The target is a DUF3806 domain-containing protein from Paenibacillus.

Target sequence: MEDLEIQETINKYCELAISYAQSFNCNLTFEEPSIHIVEEILNHNWNKLMNADEEEKPTDNQIWSMAVVWGTYVGEVMKKSIGEPCKWIFEDGELLLEINKIKANPIIKAYKRIINGPEDSIVSFYDIGCMKLKEYIRTGSW

Starting minibinder: KKMTKRETAEAIAKIAKEMLKNPKEKSFRVQGLTIKEVAKGLLEFFKLLKKGEDDDDEDVDVDLEE

All structures and binding effects here are computed, not measured, and may be mistaken.

## Variant 1

Problem: Binder Met3 rests on target Gln22, and binder Leu49 on target Lys48. What does M3L/L49V do to the starting design?

Solution: Predicted affinity increases, so this variant becomes the parent, the design on which further changes are made. Leu3 adds a backbone hydrogen bond to target Gln22, while Val49 touches target Phe24 and His44 as well as Lys48. The compact valine may fit this patch better, though either change could be responsible.

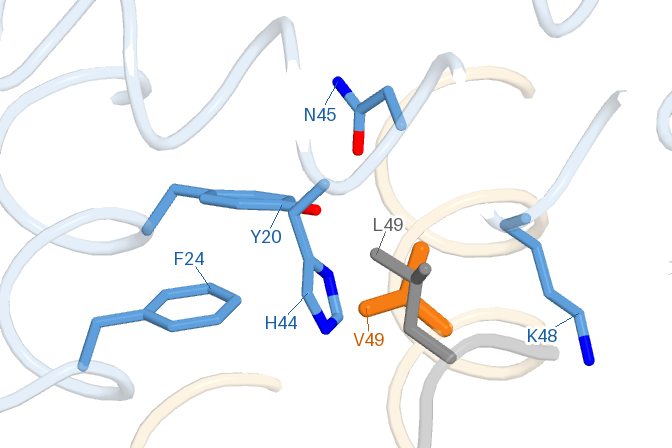
L49V near target Phe24, His44 and Lys48, with the old side chain gray, the new one orange and target residues blue. Only one of the repeated predictions is pictured each time, with dashes for its possible hydrogen bonds; the text counts only contacts that most of the models share.

## Variant 2

Problem: Binder Arg29 grazes target Phe90 and Gly93, while binder Phe45 sits among target Asn45, Lys48, Pro58, Gln62, Ile63 and Met66. How does R29F/F45Q fare?

Solution: Predicted affinity falls sharply, and the parent stays. Phe29 remains peripheral, but Gln45 keeps only target Met66. Replacing a well-surrounded ring with a polar amide probably leaves a largely hydrophobic pocket underfilled.

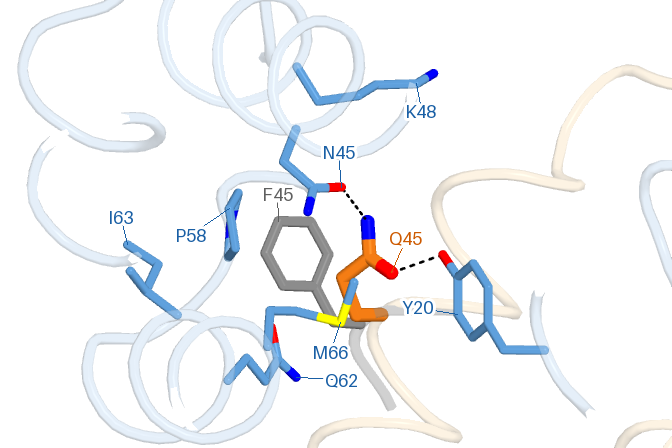
F45Q with target Pro58, Gln62, Ile63 and Met66.

## Variant 3

Problem: Binder Glu18 forms a salt bridge with target Lys12 but lies near the like-charged Glu15. Binder Leu48 touches target Glu56 and Pro58, with a backbone hydrogen bond to Lys48. What follows from E18M/L48Y?

Solution: The pair is predicted to be tolerated, without displacing the parent. Met18 lies against target Lys12, which now pairs with binder Glu25. Tyr48 contacts target Lys48, Ala52 and Pro58 and hydrogen-bonds to the Lys48 backbone. Gains and losses may simply cancel.

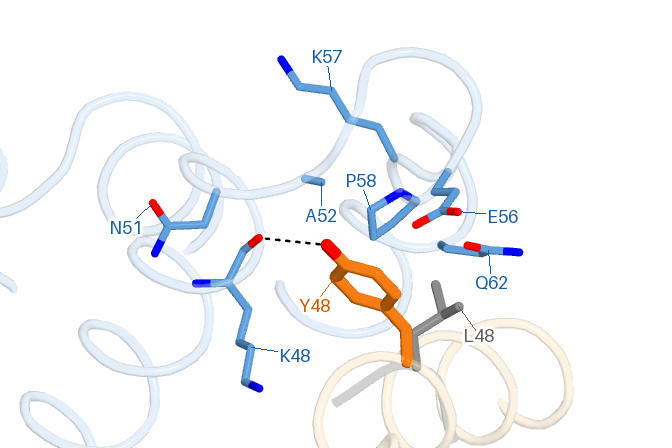
L48Y beside target Lys48, Ala52 and Pro58.

## Variant 4

Problem: In the binder's first helix, Thr8 meets target Ser23, and Met19 meets target Lys12 and Tyr13. What is the effect of T8I/M19Q?

Solution: This combination is predicted to be harmful and is dropped. Ile8 adds target Gln22, but Gln19 loses Tyr13. Backbone hydrogen bonds from binder Leu3 to target Gln22 and binder Glu37 to target Ser65 also disappear. Poorer hydrophobic packing at 19 or a disturbed binder N-terminus could explain it.

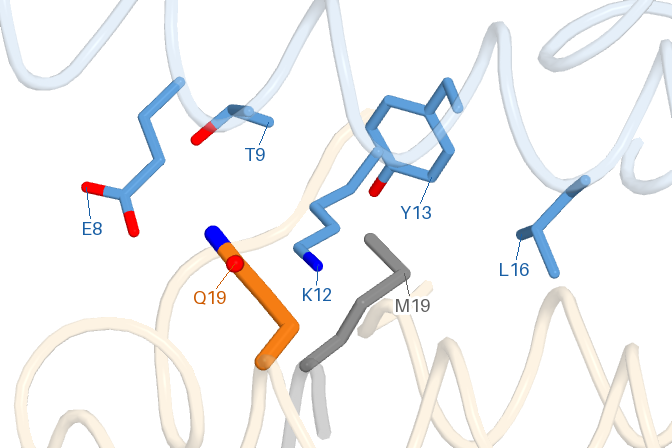
M19Q near target Lys12 and Tyr13.

## Variant 5

Problem: Binder Ala16 has no lasting target contact, whereas loop residue Phe28 touches target Met1, Thr9, Phe90 and Leu95. How does A16S/F28L compare?

Solution: Predicted affinity holds steady, and the parent is kept. Ser16 stays off the interface, and Leu28 retains target Thr9 and Phe90. This hydrophobic patch apparently does not require a ring.

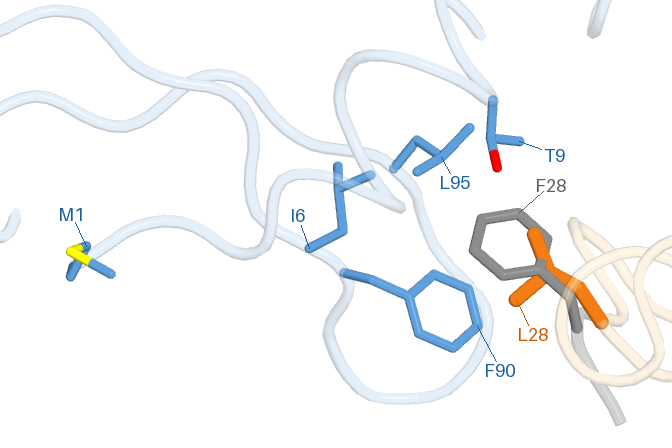
F28L with target Met1, Thr9, Phe90 and Leu95.

## Variant 6

Problem: Binder Glu25 has no steady partner in the parent, and binder Leu48 lies against target Glu56 and Pro58. What happens with E25I/L48W?

Solution: Predicted affinity rises, making this the new parent. Ile25 settles against target Glu5 and Glu8. Trp48 covers target Lys48, Leu49 and Pro58 and hydrogen-bonds to the Glu56 backbone, although binder Lys51 loses its salt bridge to that residue. The indole offers both a broad face and a hydrogen-bond donor, and removing a negative charge near two target glutamates may also help.

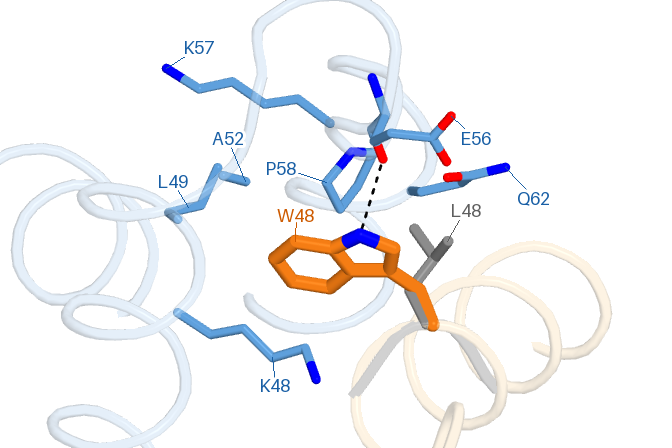
L48W among target Lys48, Leu49, Glu56 and Pro58.

## Variant 7

Problem: Binder Leu3 touches target Gln22 and bonds to its backbone, while binder Phe28 contacts target Met1, Thr9, Phe90 and Leu95. What does L3M/F28M do?

Solution: The changes are predicted to be harmless but bring no gain, so neither is adopted here. Both methionines preserve their predecessors' contacts, probably because a flexible hydrophobic chain can cover the same surfaces. The similar result with methionine back at 3 hints that Val49 mattered more in variant 1.

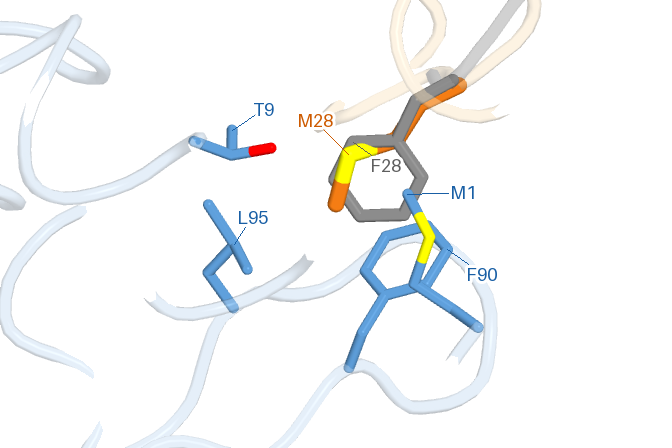
F28M beside target Met1, Thr9, Phe90 and Leu95.

## Variant 8

Problem: Binder Gln31 leans on target Trp64 and shares a backbone hydrogen bond with Gly93. Binder Val49 bonds through its backbone to target Lys48. Where does Q31N/V49I leave the design?

Solution: Predicted affinity is about the same, and the parent stands. Asn31 keeps both interactions. Ile49 keeps its bond and touches target Phe24, His44, Asn45 and Lys48, so additional contacts need not bring a predicted gain.

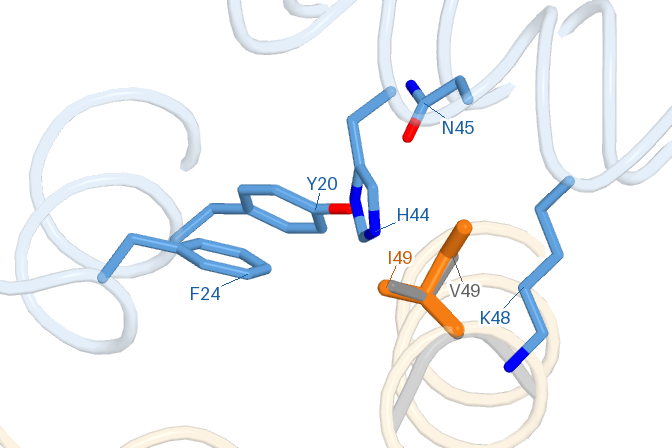
V49I with target Phe24, His44, Asn45 and Lys48.

## Variant 9

Problem: Binder Lys1 brushes target Gln22 and Asn25, and binder Arg29 brushes target Phe90 and Gly93. Binder Phe28 occupies the patch around target Phe90, and binder Ile35 rests on target Tyr13. How does K1R/F28M/R29K/I35V perform?

Solution: The set is predicted to be advantageous, and all four changes enter the parent. Arg1 and Lys29 remain marginal, Met28 keeps the ring's partners, and Val35 draws back from target Tyr13. Binder Val30 regains target Val68, but it also did so in variants 7 and 8. The contacts do not explain the gain, though a smaller residue at 35 might let the binder seat more comfortably.

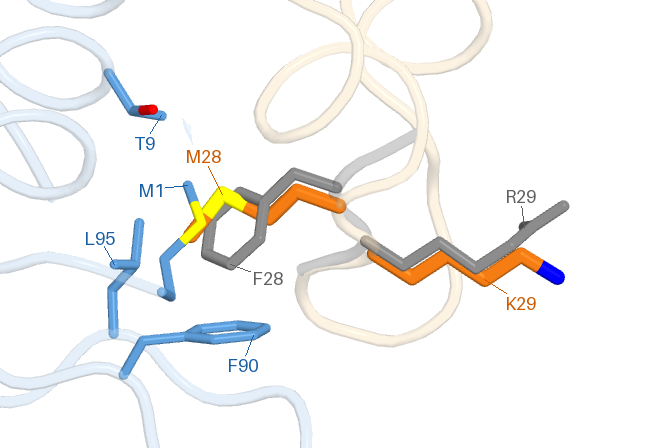
F28M/R29K near target Met1, Thr9, Phe90 and Leu95.

## Variant 10

Problem: In the binder's third helix, Glu37 makes a backbone hydrogen bond to target Ser65, and Gly41 skims target Gln62 and Ser65. Binder Phe46 contacts target Tyr20 and Ser23, and binder Trp48 covers target Lys48, Leu49 and Pro58. What comes of E37S/G41S/F46E/W48M?

Solution: Predicted affinity decreases, and the set is discarded. Ser37 loses the backbone bond, while Ser41 bonds to target Ser65. Glu46 gains a hydrogen bond to target His44 and a salt bridge to Lys48, but Met48 touches only target Tyr20. The new polar links probably cannot repay the loss of two aromatic side chains, although no change is tested alone.

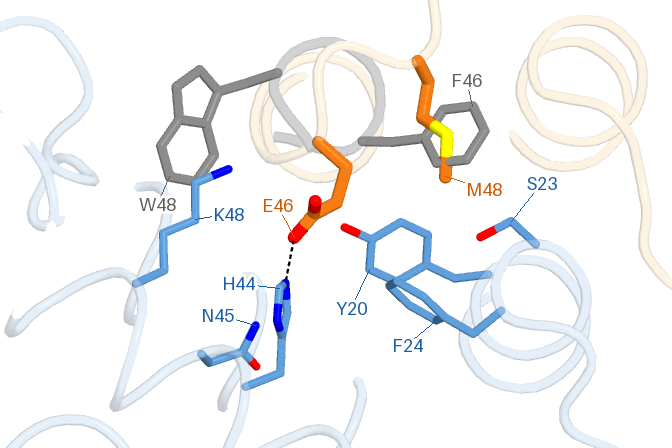
W48M/F46E near target Tyr20, His44 and Lys48, with the old binder laid onto the new pose.

## Variant 11

Problem: Binder Thr8 touches target Ser23, and binder Phe45 fills the pocket of target Asn45, Pro58, Gln62, Ile63 and Met66. What is the result of T8Y/F45W?

Solution: Both changes together are predicted to be tolerated, and the parent remains. Tyr8 spreads over target Ser19, Tyr20 and Ser23. Trp45 keeps the pocket contacts and hydrogen-bonds to target Tyr20, which binder Leu42 no longer touches. The pocket seems to accept a larger ring without rewarding it.

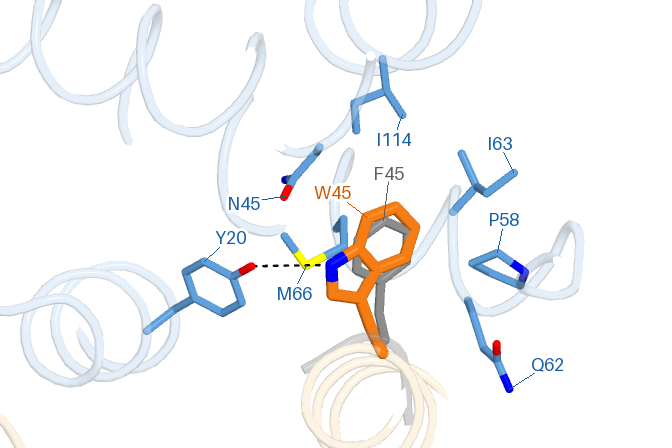
F45W with target Tyr20, Pro58, Ile63 and Met66.

## Variant 12

Problem: Binder Ala11 and Val35 only just reach target Ser19 and Tyr13, respectively. How does A11M/V35L turn out?

Solution: Predicted affinity falls, so the parent is retained. Both larger residues make fuller contact with those partners, yet binder Glu37 loses its backbone bond to target Ser65. Added bulk may nudge the third helix out of position.

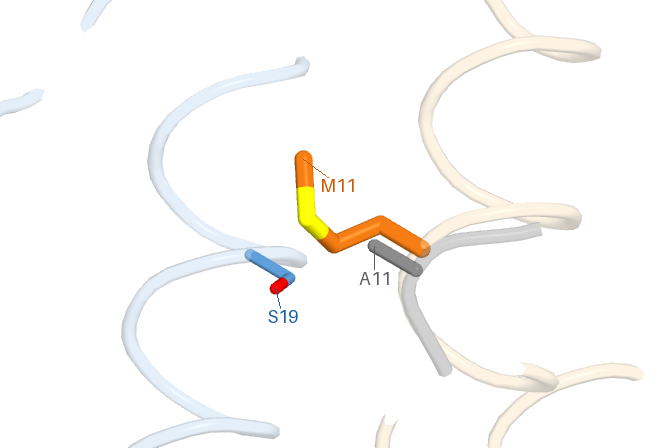
A11M beside target Ser19.

## Variant 13

Problem: Binder Thr8 sits against target Ser23, and binder Lys24 against target Glu5. What does T8N/K24N bring?

Solution: The pair is predicted to be damaging and is not kept. Both contacts survive, and Asn24 hydrogen-bonds to target Glu5. However, binder Lys2 and Leu3 lose their backbone bonds to target Asn25 and Gln22. Asparagine is a poor helix former and may unsettle the binder's N-terminal region at 8. Isoleucine there also accompanied a loosened N-terminus, whereas tyrosine did not.

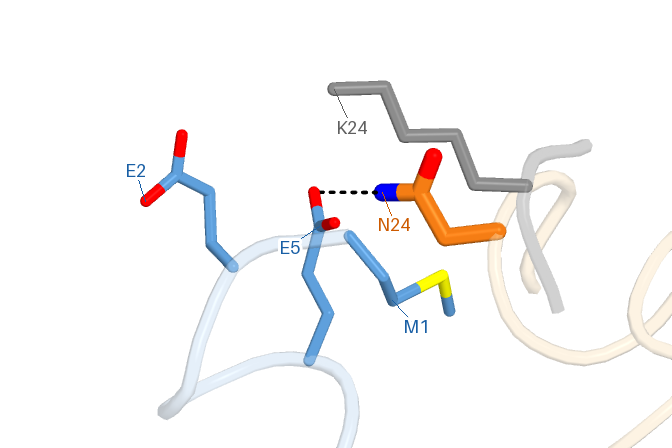
K24N near target Met1, Glu2 and Glu5.

## Variant 14

Problem: Binder Lys29 lies at the edge of target Phe90 and Gly93, and binder Val35 at the edge of target Tyr13. What about K29E/V35L?

Solution: Predicted affinity decreases, leaving the parent in place. Glu29 hardly engages the target. Leu35 presses on target Tyr13, and the bond from binder Glu37 to target Ser65 again vanishes. The repeat of variant 12 points toward Leu35, though the charge reversal could contribute.

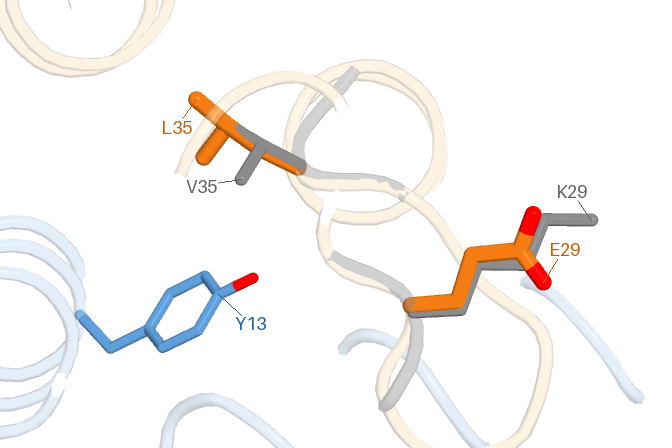
K29E/V35L, with target Tyr13.

## Variant 15

Problem: Binder Val35 has only slight contact with target Tyr13, while binder Phe45 occupies the pocket between target Asn45 and Met66. How does V35I/F45L fare?

Solution: This variant is predicted to be harmful and is set aside. Ile35 restores contact with target Tyr13, and binder Glu37 once more loses its bond to target Ser65. Leu45 keeps most pocket contacts but gives up target Asn45. Crowding at 35, underfilling at 45, or both may be responsible.

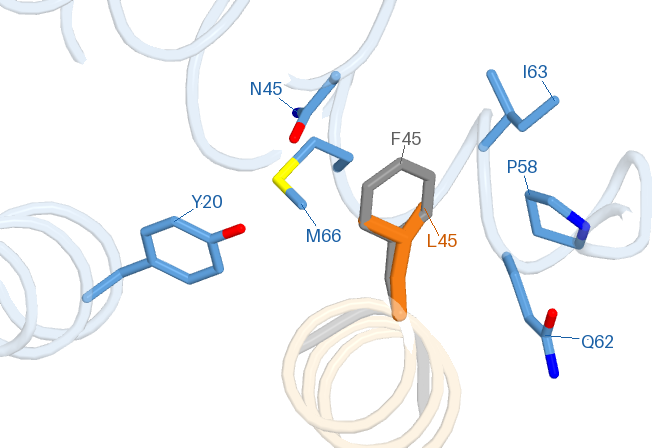
F45L among target Asn45, Pro58, Ile63 and Met66.

## Variant 16

Problem: Binder Met19 spans target Thr9, Lys12 and Tyr13, and binder Lys29 grazes target Phe90 and Gly93. What is the effect of M19D/K29M?

Solution: Predicted affinity falls, and the parent stays. Met29 remains peripheral, while Asp19 makes no stable target contact. Binder Glu37 and Lys50 also lose hydrogen bonds to target Ser65 and Ser23. As with glutamine, a polar residue at 19 probably cannot replace methionine's long nonpolar surface.

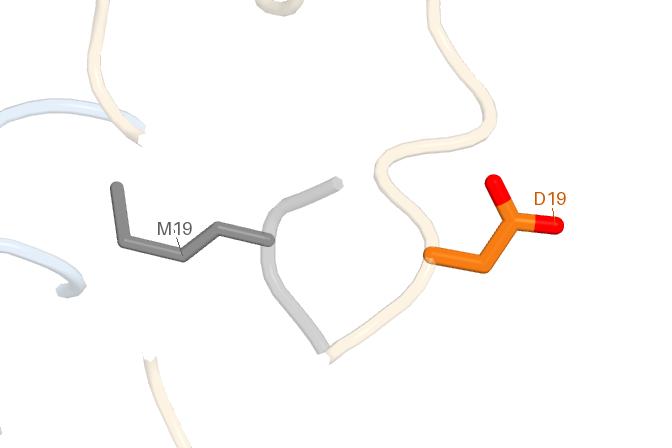
M19D, with the old binder laid onto the new pose and no target residue close enough to draw.

## Variant 17

Problem: Binder Lys24 touches target Glu5, and binder Gln31 touches target Trp64 while bonding to the Gly93 backbone. What follows from K24V/Q31N?

Solution: Predicted affinity is essentially unchanged, and the parent is kept. Val24 and Asn31 preserve all these interactions. Position 24 seems not to need a positive charge, and the bond at 31 uses only main-chain atoms.

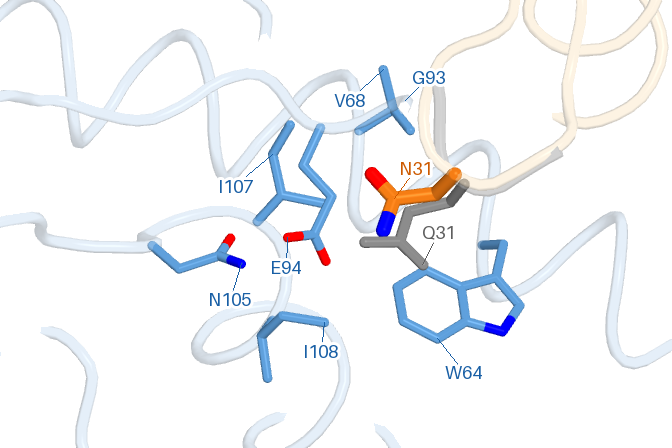
Q31N beside target Trp64 and Gly93.

## What the predictions favor

The best design is variant 9, whose predicted affinity is far above the start's and whose modelled interface is confident. It carries K1R/M3L/E25I/F28M/R29K/I35V/L48W/L49V.

Final sequence: RKLTKRETAEAIAKIAKEMLKNPKIKSMKVQGLTVKEVAKGLLEFFKWVKKGEDDDDEDVDVDLEE

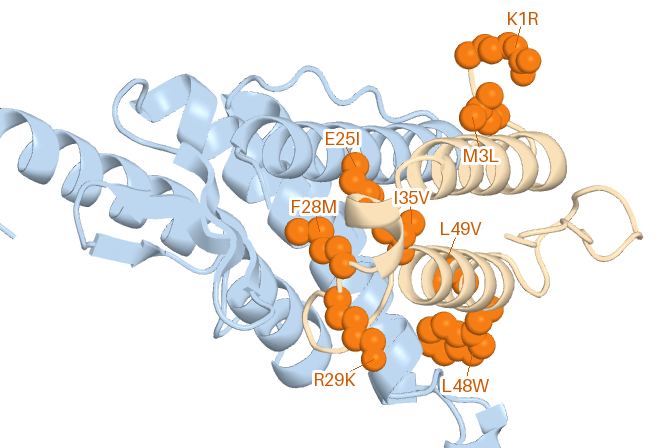
The final complex, with the target pale blue, the binder pale orange and side chains that differ from the start as orange spheres.

The predictions favor a largely hydrophobic face on the binder's third helix. Position 45 suits phenylalanine or tryptophan in the pocket around target Pro58, Ile63 and Met66. Tryptophan suits 48, against target Lys48 and Leu49, and valine or isoleucine suits 49, near target Phe24. Binder Val38, Leu42 and Phe46 extend this face across target Tyr13, Leu16 and Tyr20.

Elsewhere on the binder, methionine is favored at 19, beside target Tyr13, and isoleucine fits at 25, near target Glu8. Position 28 accepts phenylalanine, leucine or methionine against target Phe90. Backbone hydrogen bonds from binder positions 2, 3, 31 and 37 appear worth preserving, while 29 makes little contact with any side chain tried.

The predictions argue against polar residues at binder positions 19 and 45, replacing the rings at 46 and 48 together, isoleucine or asparagine at 8, and enlarging Val35. Because the changes come in groups, each preference is an inference.